The starting design is a 120-residue nanobody modelled against ribonuclease PH from Cryobacterium. Every structure here is computed, and each effect on binding comes from a calculation, not an experiment. Residues are numbered sequentially along each chain, not by an antibody scheme.

Target: MNKRAVLKKIRDAAKARGLDYREVELTNHTGIVVGETRSTIGRHSEVAEGTARAFYKQFEKELGKGWWR

Starting nanobody: EVQLVESGGGLVQPGGSLRLSCTTSTSIFRLYGMGWYRQAPGKQRELVASISGIGDTNYADSMKGRFTISRDNARNTVFLEMNNLTTEDTAVYYCNAEVFDRSGRPYEYWGQGTQVTVSS

Co-folded model of the target and the binder:
Amino acid sequence: MNKRAVLKKIRDAAKARGLDYREVELTNHTGIVVGETRSTIGRHSEVAEGTARAFYKQFEKELGKGWWR
Amino acid sequence: EVQLVESGGGLVQPGGSLRLSCTTSTSIFRLYGMGWYRQAPGKQRELVASISGIGDTNYADSMKGRFTISRDNARNTVFLEMNNLTTEDTAVYYCNAEVFDRSGRPYEYWGQGTQVTVSS
């Protein structure tokens, strides 16, 4: 999957709920903030489907259980 | 203050294996992007492998297939399993952590290093 698309999906969901969304560039990783939740993902442009699902799950507290479906 | 403590280095024969560990005491370890770097005498420090908070990994090309990075979030520990070692793998290996606060400010932490020596 395309990392940019994964992040856009998270950002759009956060905006729909009035939550803060930020991206933070690190040396080997990309950091993401949604509301009170933070996570990191690798910097490469392609993301395995399982990795994307795991990343979406990091934000369930903020965006709802199963929100990406 | 975040401290990273490496262990598992030592002397090993060519073709041998070692497992390095790096432990932190932070309550937010799962947020950290972790990595292993190495620096051989007279060379620049280079990335060996990295692993994100969710477990996705990246390896320098020369280490593919021989080295495996992993993490145990319950024990606040990142590992580097090194197999089929050669004398060219002799270096000080450093644990690295990347994190950021809620305002988006990045922080980076380094361990003191652990020596790996591959010699017959």

The nanobody lies across the target's strands and an adjoining loop. In CDR3, Phe100 rests on a patch formed by target Val24, Gly31, Ile32, Val33, Arg38 and Thr40, while Glu98 hydrogen-bonds to the loop at target Thr27, Asn28 and His29. CDR2 makes backbone hydrogen bonds to target His29 and Thr40, and its Ile54 reaches helical target residues Phe55 and Gln58. CDR1 meets target Arg38 through Leu31, and framework residues Tyr37 and Leu47 contact target Asn28.

## Variant 1: positions 28 and 103

Mutating Ile28 to Asp and Ser103 to Arg is predicted to improve binding. Ile28 has no stable contact, whereas Asp28 grazes target Arg38, a plausible charge match. Arg103 only brushes target Arg22, losing the serine's backbone hydrogen bond. These light contacts do not clearly explain the gain. The variant becomes the current lead.

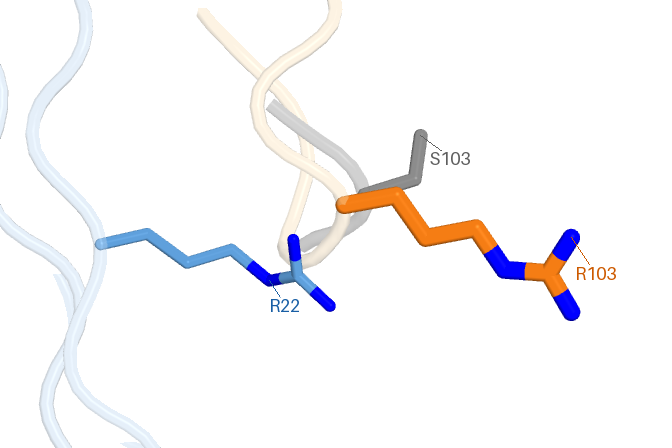
Ser103 to Arg beside target Arg22, with the old side chain gray, the new one orange and target residues blue. Each close-up shows one of several predicted models, with close polar atoms joined by dashes; only those that persist from model to model count as bonds in the text.

## Variant 2: positions 100 and 104

With Phe100 to Trp and Gly104 to Val, predicted binding is much weaker. Trp100 covers most of the same patch, trading target Ile32 for Ser39, and Val104 loses glycine's faint contact with target Arg22 and Val24. Binder Leu31 also loses its backbone hydrogen bond to target Thr40. The larger ring may disturb neighbouring loops, although its effect is not isolated.

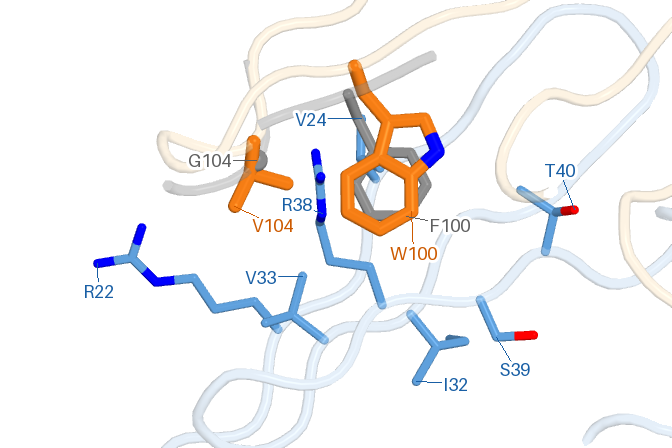
Phe100 to Trp and Gly104 to Val, with target Arg22, Val24, Val33, Arg38 and Thr40.

## Variant 3: positions 33 and 102

Gly33 to Asn with Arg102 to Asp underperforms badly in silico. Asn33 adds a hydrogen bond to target Thr40, but binder Leu31, Ile51 and Ser52 lose backbone bonds to the target. Asp102 gives up arginine's salt bridge to target Glu36. Crowding at position 33 and the charge reversal could each contribute.

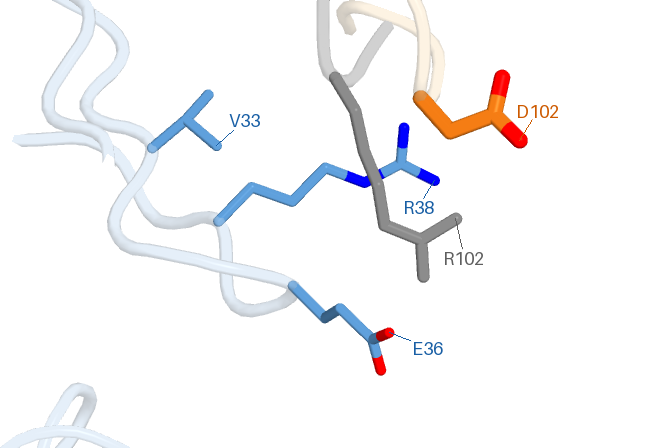
Arg102 to Asp near target Val33, Glu36 and Arg38.

## Variant 4: positions 53 and 98

Gly53 to Gln together with Glu98 to Thr is expected to hurt greatly. No reliable binding arrangement emerges, so new contacts cannot be read. In the current lead, the Gly53 backbone bonds to target Thr40 and Glu98 bonds along target Thr27 to His29. Threonine is probably too short to reproduce that network, and glutamine may be too bulky.

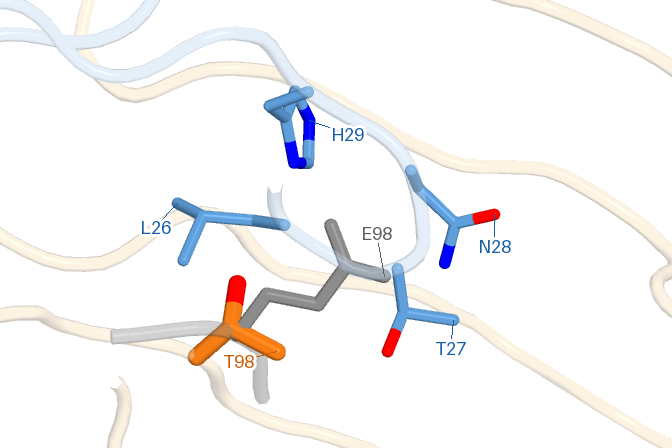
Glu98 to Thr at target Leu26, Thr27, Asn28 and His29.

## Variant 5: positions 33 and 50

The pairing of Gly33 to Glu and Ser50 to Gly is predicted to bind far worse. The model cannot place this nanobody with certainty. In the current lead, Gly33 lies just against target His29 and Thr40, where a long, charged side chain may not fit. Glycine at 50 also removes a side chain that meets target Asn28.

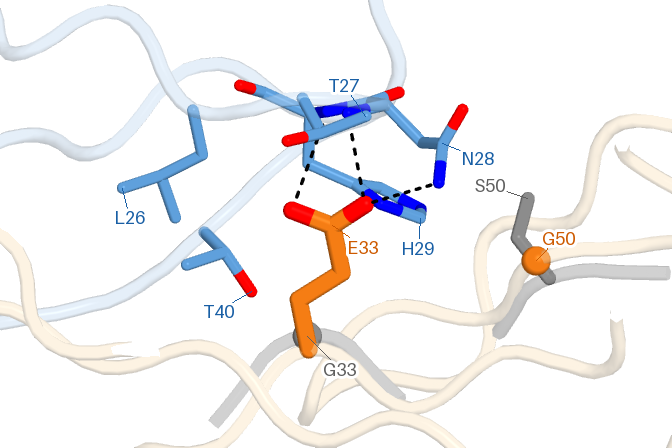
Gly33 to Glu and Ser50 to Gly, with target Asn28, His29 and Thr40.

## Variant 6: positions 56 and 104

Asp56 to Asn plus Gly104 to Leu is predicted to be harmless, with no clear gain. Asn56 keeps the hydrogen bond to the backbone of target Gly42, which needs no charge, but leaves target Ile41 and Thr51. Leu104 settles against target Arg22 and Val24, while binder Gly53 loses its bond to target Thr40. Gains and losses may cancel, and the current lead stays.

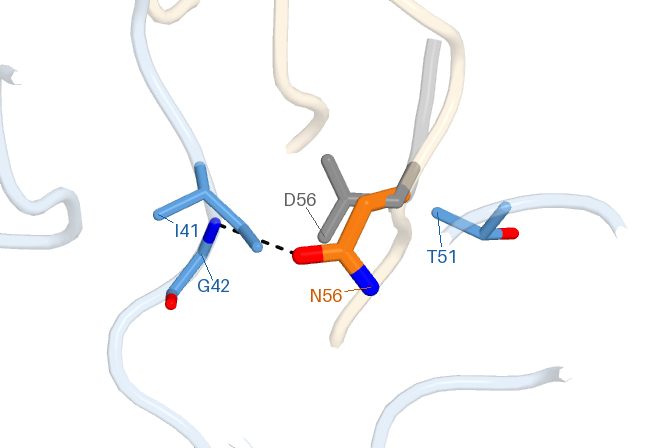
Asp56 to Asn beside target Ile41, Gly42 and Thr51.

## Variant 7: positions 51 and 98

Predicted binding falls sharply with Ile51 to Val and Glu98 to Arg. The resulting complex is too uncertain to interpret. Ile51 bonds to target His29 through its backbone, which valine could in principle also do. Arginine seems the likelier problem, since it puts a hydrogen-bond donor where glutamate accepts bonds from the target loop's backbone.

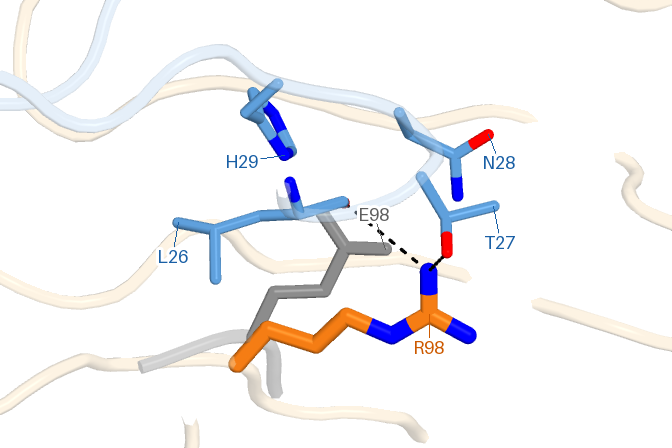
Glu98 to Arg at the target loop from Leu26 to His29.

## Variant 8: positions 98 and 106

Changing Glu98 to Asn and Pro106 to Ile is expected to hurt. The shorter Asn98 keeps contact with target Leu26 and a hydrogen bond to target Thr27, but none of glutamate's bonds to the loop backbone. Ile106 sits more firmly on target Val24 and Leu26 than proline does, apparently without making up the loss.

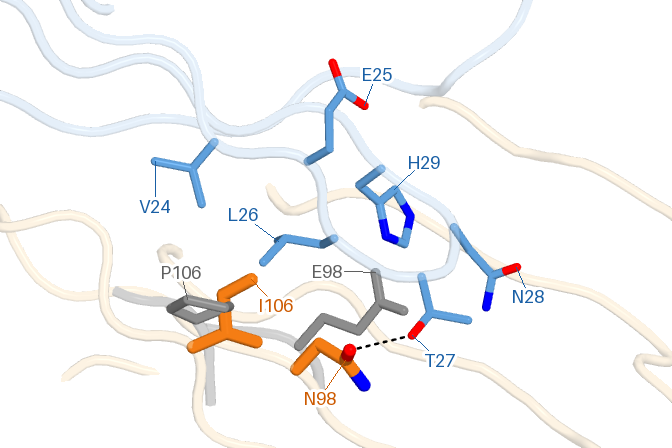
Glu98 to Asn and Pro106 to Ile, with target Val24 and Leu26 to His29.

## Variant 9: positions 53 and 106

Gly53 to Ala with Pro106 to Ala outperforms the current lead in silico. Ala53 keeps the backbone bond to target Thr40 and adds a methyl group against it. Ala106, like proline, only skims target Val24 and Leu26. Elsewhere, binder Asp28 forms a salt bridge with target Arg38, and binder Glu98 gains a bond to target Asn28. The methyl may fill a small gap, but neither mutation is tested alone. Both carry forward in the new lead.

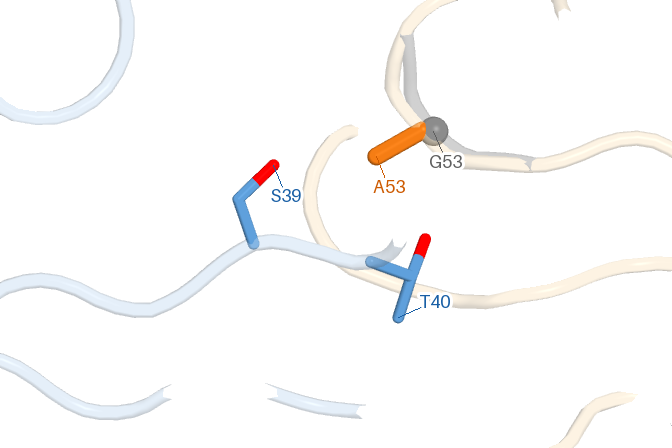
Gly53 to Ala beside target Ser39 and Thr40.

## Variant 10: positions 56 and 102

With Asp56 to Gly and Arg102 to Lys, the design is predicted to bind worse. Gly56 loses both the bond to target Gly42 and the contact with target Thr51. Lys102 preserves the salt bridge to target Glu36 but no longer reaches target Val33. Keeping that charge pair does not appear sufficient when the surrounding contacts thin out.

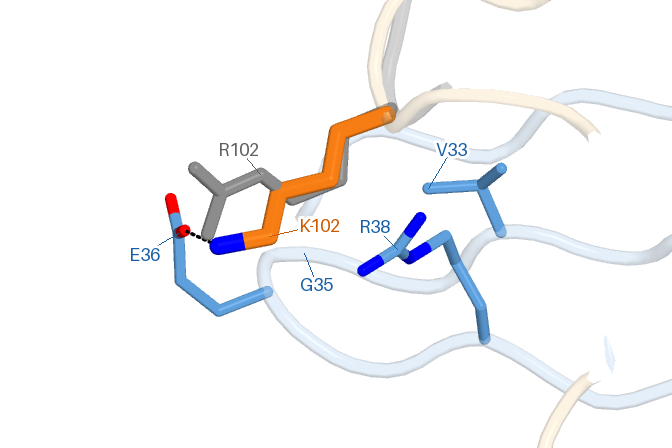
Arg102 to Lys with target Val33, Gly35, Glu36 and Arg38.

## Variant 11: positions 31 and 100

Leu31 to Asp and Phe100 to Asp together are predicted to be very harmful. Asp31 gains a salt bridge to target Arg38. Asp100 keeps its backbone bond to that arginine, but its side chain retains only target Val24 and Val33 from the broad patch under phenylalanine. A carboxylate on this largely nonpolar surface probably costs more than the new salt bridge returns.

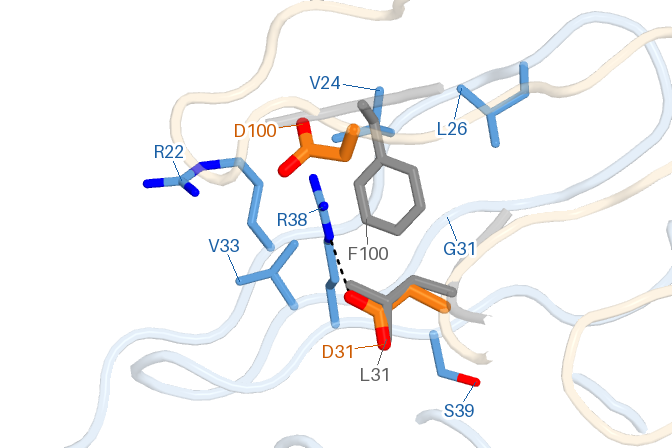
Phe100 to Asp and Leu31 to Asp, with target Val24, Leu26, Val33 and Arg38.

## Variant 12: positions 28 and 104

Asp28 to Thr combined with Gly104 to Leu makes predicted binding much weaker. Thr28 loses the salt bridge to target Arg38. Leu104 again lies against target Arg22 and Val24, while binder Phe100 loses target Ser39 and Thr40. Because Leu104 is tolerated in variant 6, suspicion falls on the missing aspartate, although the two backgrounds differ.

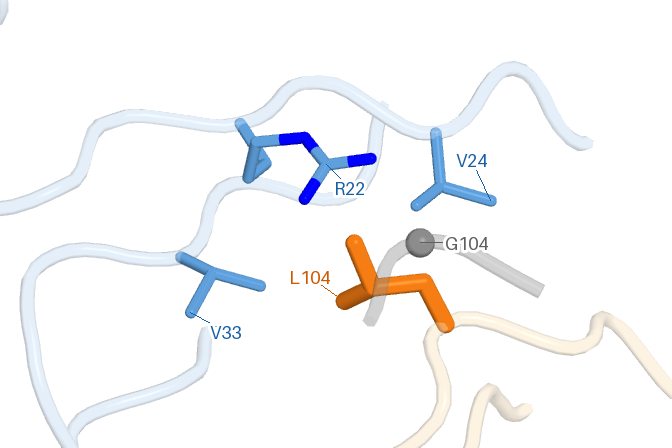
Gly104 to Leu near target Arg22, Val24 and Val33.

## Variant 13: positions 33 and 52

Introducing Gly33 to Pro and Ser52 to Trp is expected to hurt severely. Both new residues touch more of the target, Pro33 adding Leu26 and Trp52 adding Gly42. Yet binder positions 51, 52 and 53 all lose their backbone hydrogen bonds to target His29 or Thr40. The added bulk likely holds CDR2 away from its partners.

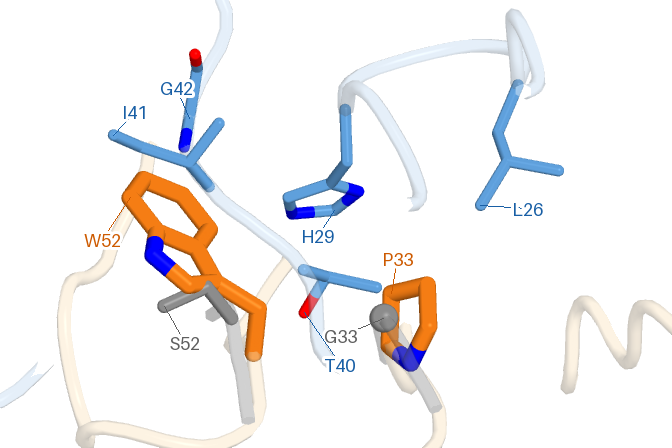
Ser52 to Trp and Gly33 to Pro, with target Leu26, His29, Thr40, Ile41 and Gly42.

## Variant 14: positions 52 and 56

Ser52 to Arg with Asp56 to Glu underperforms by a wide margin in silico. Arg52 makes new hydrogen bonds to target Asn28 and His29, but the backbone bonds from binder positions 51 and 52 to target His29 disappear, as does binder Asp28's salt bridge. Glu56 keeps aspartate's contacts with target Gly42 and Thr51. As with tryptophan, size at position 52 is the more apparent difficulty.

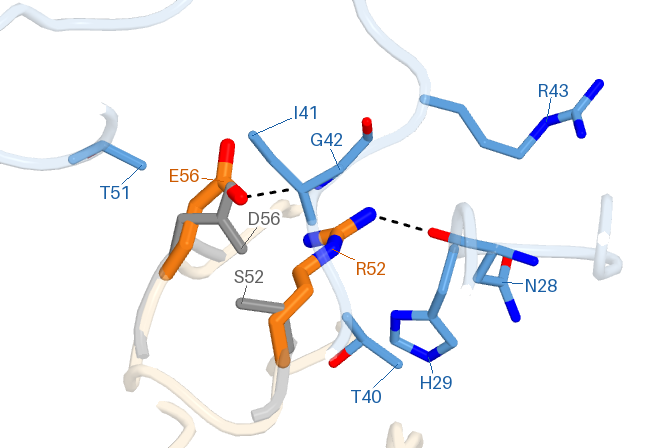
Ser52 to Arg and Asp56 to Glu, with target Asn28, His29, Thr40, Gly42 and Thr51.

## Variant 15: positions 98 and 100

The design carrying Glu98 to Met and Phe100 to Ile is predicted to bind far worse. Met98 lies along target Leu26 to His29 but makes none of glutamate's hydrogen bonds. Ile100 holds target Leu26, Gly31 and Arg38 while losing the rest of the patch, including both valines. Hydrophobic character alone seems to replace neither the carboxylate nor the flat ring.

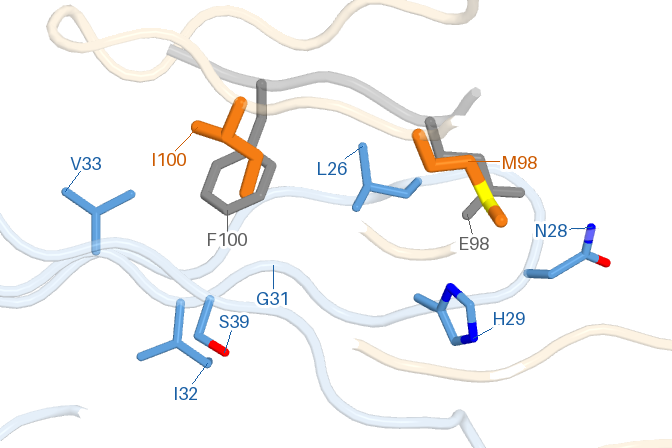
Phe100 to Ile and Glu98 to Met, with target Leu26, Asn28, His29, Gly31 and Val33.

## Variant 16: positions 57 and 100

Predicted binding is weaker with Thr57 to Leu and Phe100 to His. Leu57 turns a marginal contact with target His44 into a backbone hydrogen bond. His100 bonds to the backbone of target Ile32 but loses target Leu26, Val33, Ser39 and Thr40. A smaller, more polar ring appears to be only a partial substitute for phenylalanine.

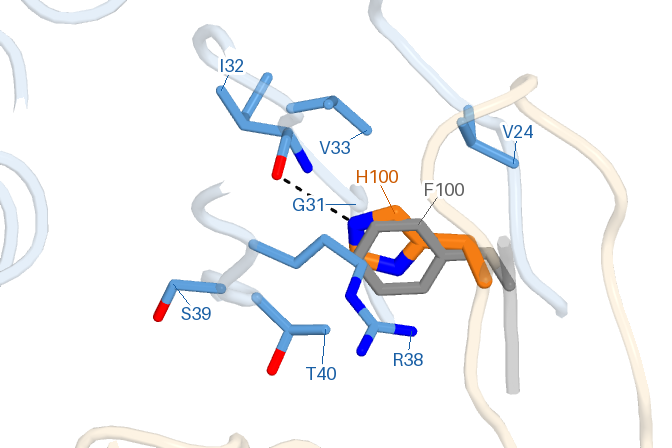
Phe100 to His among target Val24, Gly31, Ile32, Val33 and Arg38.

## Variant 17: positions 31 and 54

Leu31 to Phe with Ile54 to Val is expected to help. Phe31 stays against target Arg38 and restores the backbone bond to target Thr40 that position 31 loses in variant 9. An aromatic ring can lie favorably against arginine, which may contribute. Val54 keeps target Ala54, Phe55 and Gln58 while releasing target Ile41 and Thr51. The two effects cannot be separated, and both mutations enter the current lead.

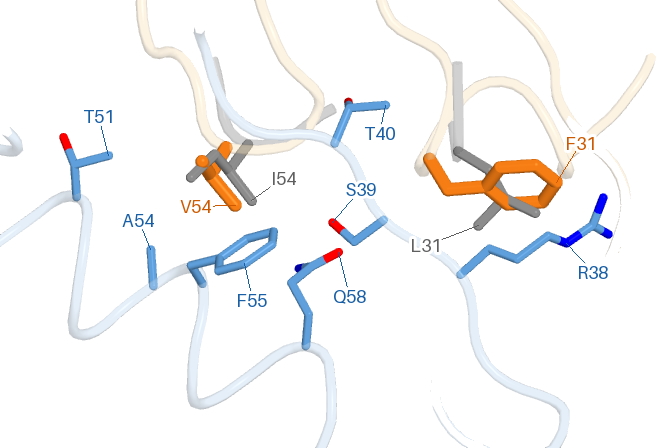
Ile54 to Val and Leu31 to Phe, with target Arg38, Thr40, Ala54, Phe55 and Gln58.

## Variant 18: positions 56 and 100

Asp56 to Glu alongside Phe100 to Asn is predicted to be strongly harmful. Glu56 still bonds to target Gly42 but leaves target Thr51. Asn100 keeps the backbone bond to target Arg38, yet its side chain meets only target Val24 and Gly31. The uncovered patch is a likely cause, although Glu56 also appears in the poorly performing variant 14.

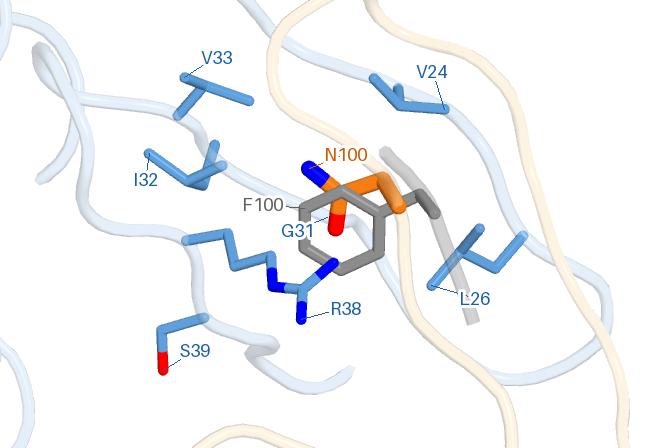
Phe100 to Asn with target Val24, Leu26, Gly31, Val33 and Arg38.

## The resulting design

The best design is variant 17, which is predicted to bind far better than the start and has a confidently modelled interface. It carries Ile28 to Asp, Leu31 to Phe, Gly53 to Ala, Ile54 to Val, Ser103 to Arg and Pro106 to Ala.

Final nanobody: EVQLVESGGGLVQPGGSLRLSCTTSTSDFRFYGMGWYRQAPGKQRELVASISAVGDTNYADSMKGRFTISRDNARNTVFLEMNNLTTEDTAVYYCNAEVFDRRGRAYEYWGQGTQVTVSS

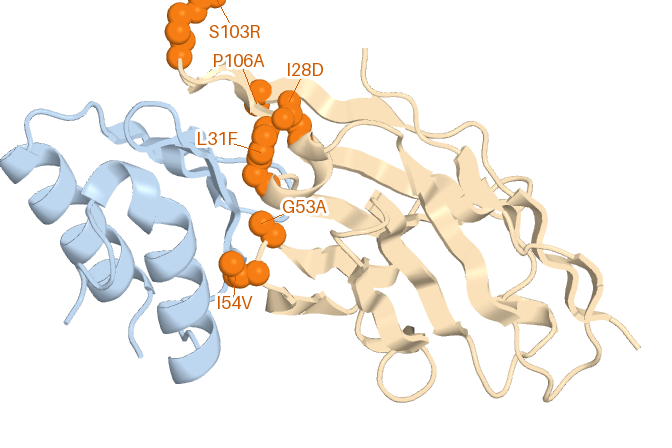
The whole final complex, with the target pale blue, the binder pale orange and side chains that differ from the start as orange spheres.

## What this target wants

The predictions favor two anchors in CDR3. Phe100 supplies a flat, nonpolar ring over target Val24, Leu26, Gly31 and Val33, and Glu98 supplies a long hydrogen-bond acceptor for the target loop around Asn28 and His29. Every variant that replaces either fares worse in silico, though always with a second mutation present.

Near target His29 and Thr40, the models prefer small binder residues: Gly33, Ser50, Ser52 and Ala53. These appear to let the CDR2 backbone approach closely enough to hydrogen-bond. Position 54 suits a compact hydrophobic residue against the target helix, and position 56 a short polar one, Asp or perhaps Asn, for target Gly42.

At the edge, the predictions favor Arg102 opposite target Glu36, with Phe31 and Asp28 near target Arg38, although the Asp28 salt bridge is not a firm feature of the final model. They weigh against bulk at binder positions 33 and 52, polar residues at 100, and extra side-chain contacts gained at the cost of the CDR2 backbone hydrogen bonds.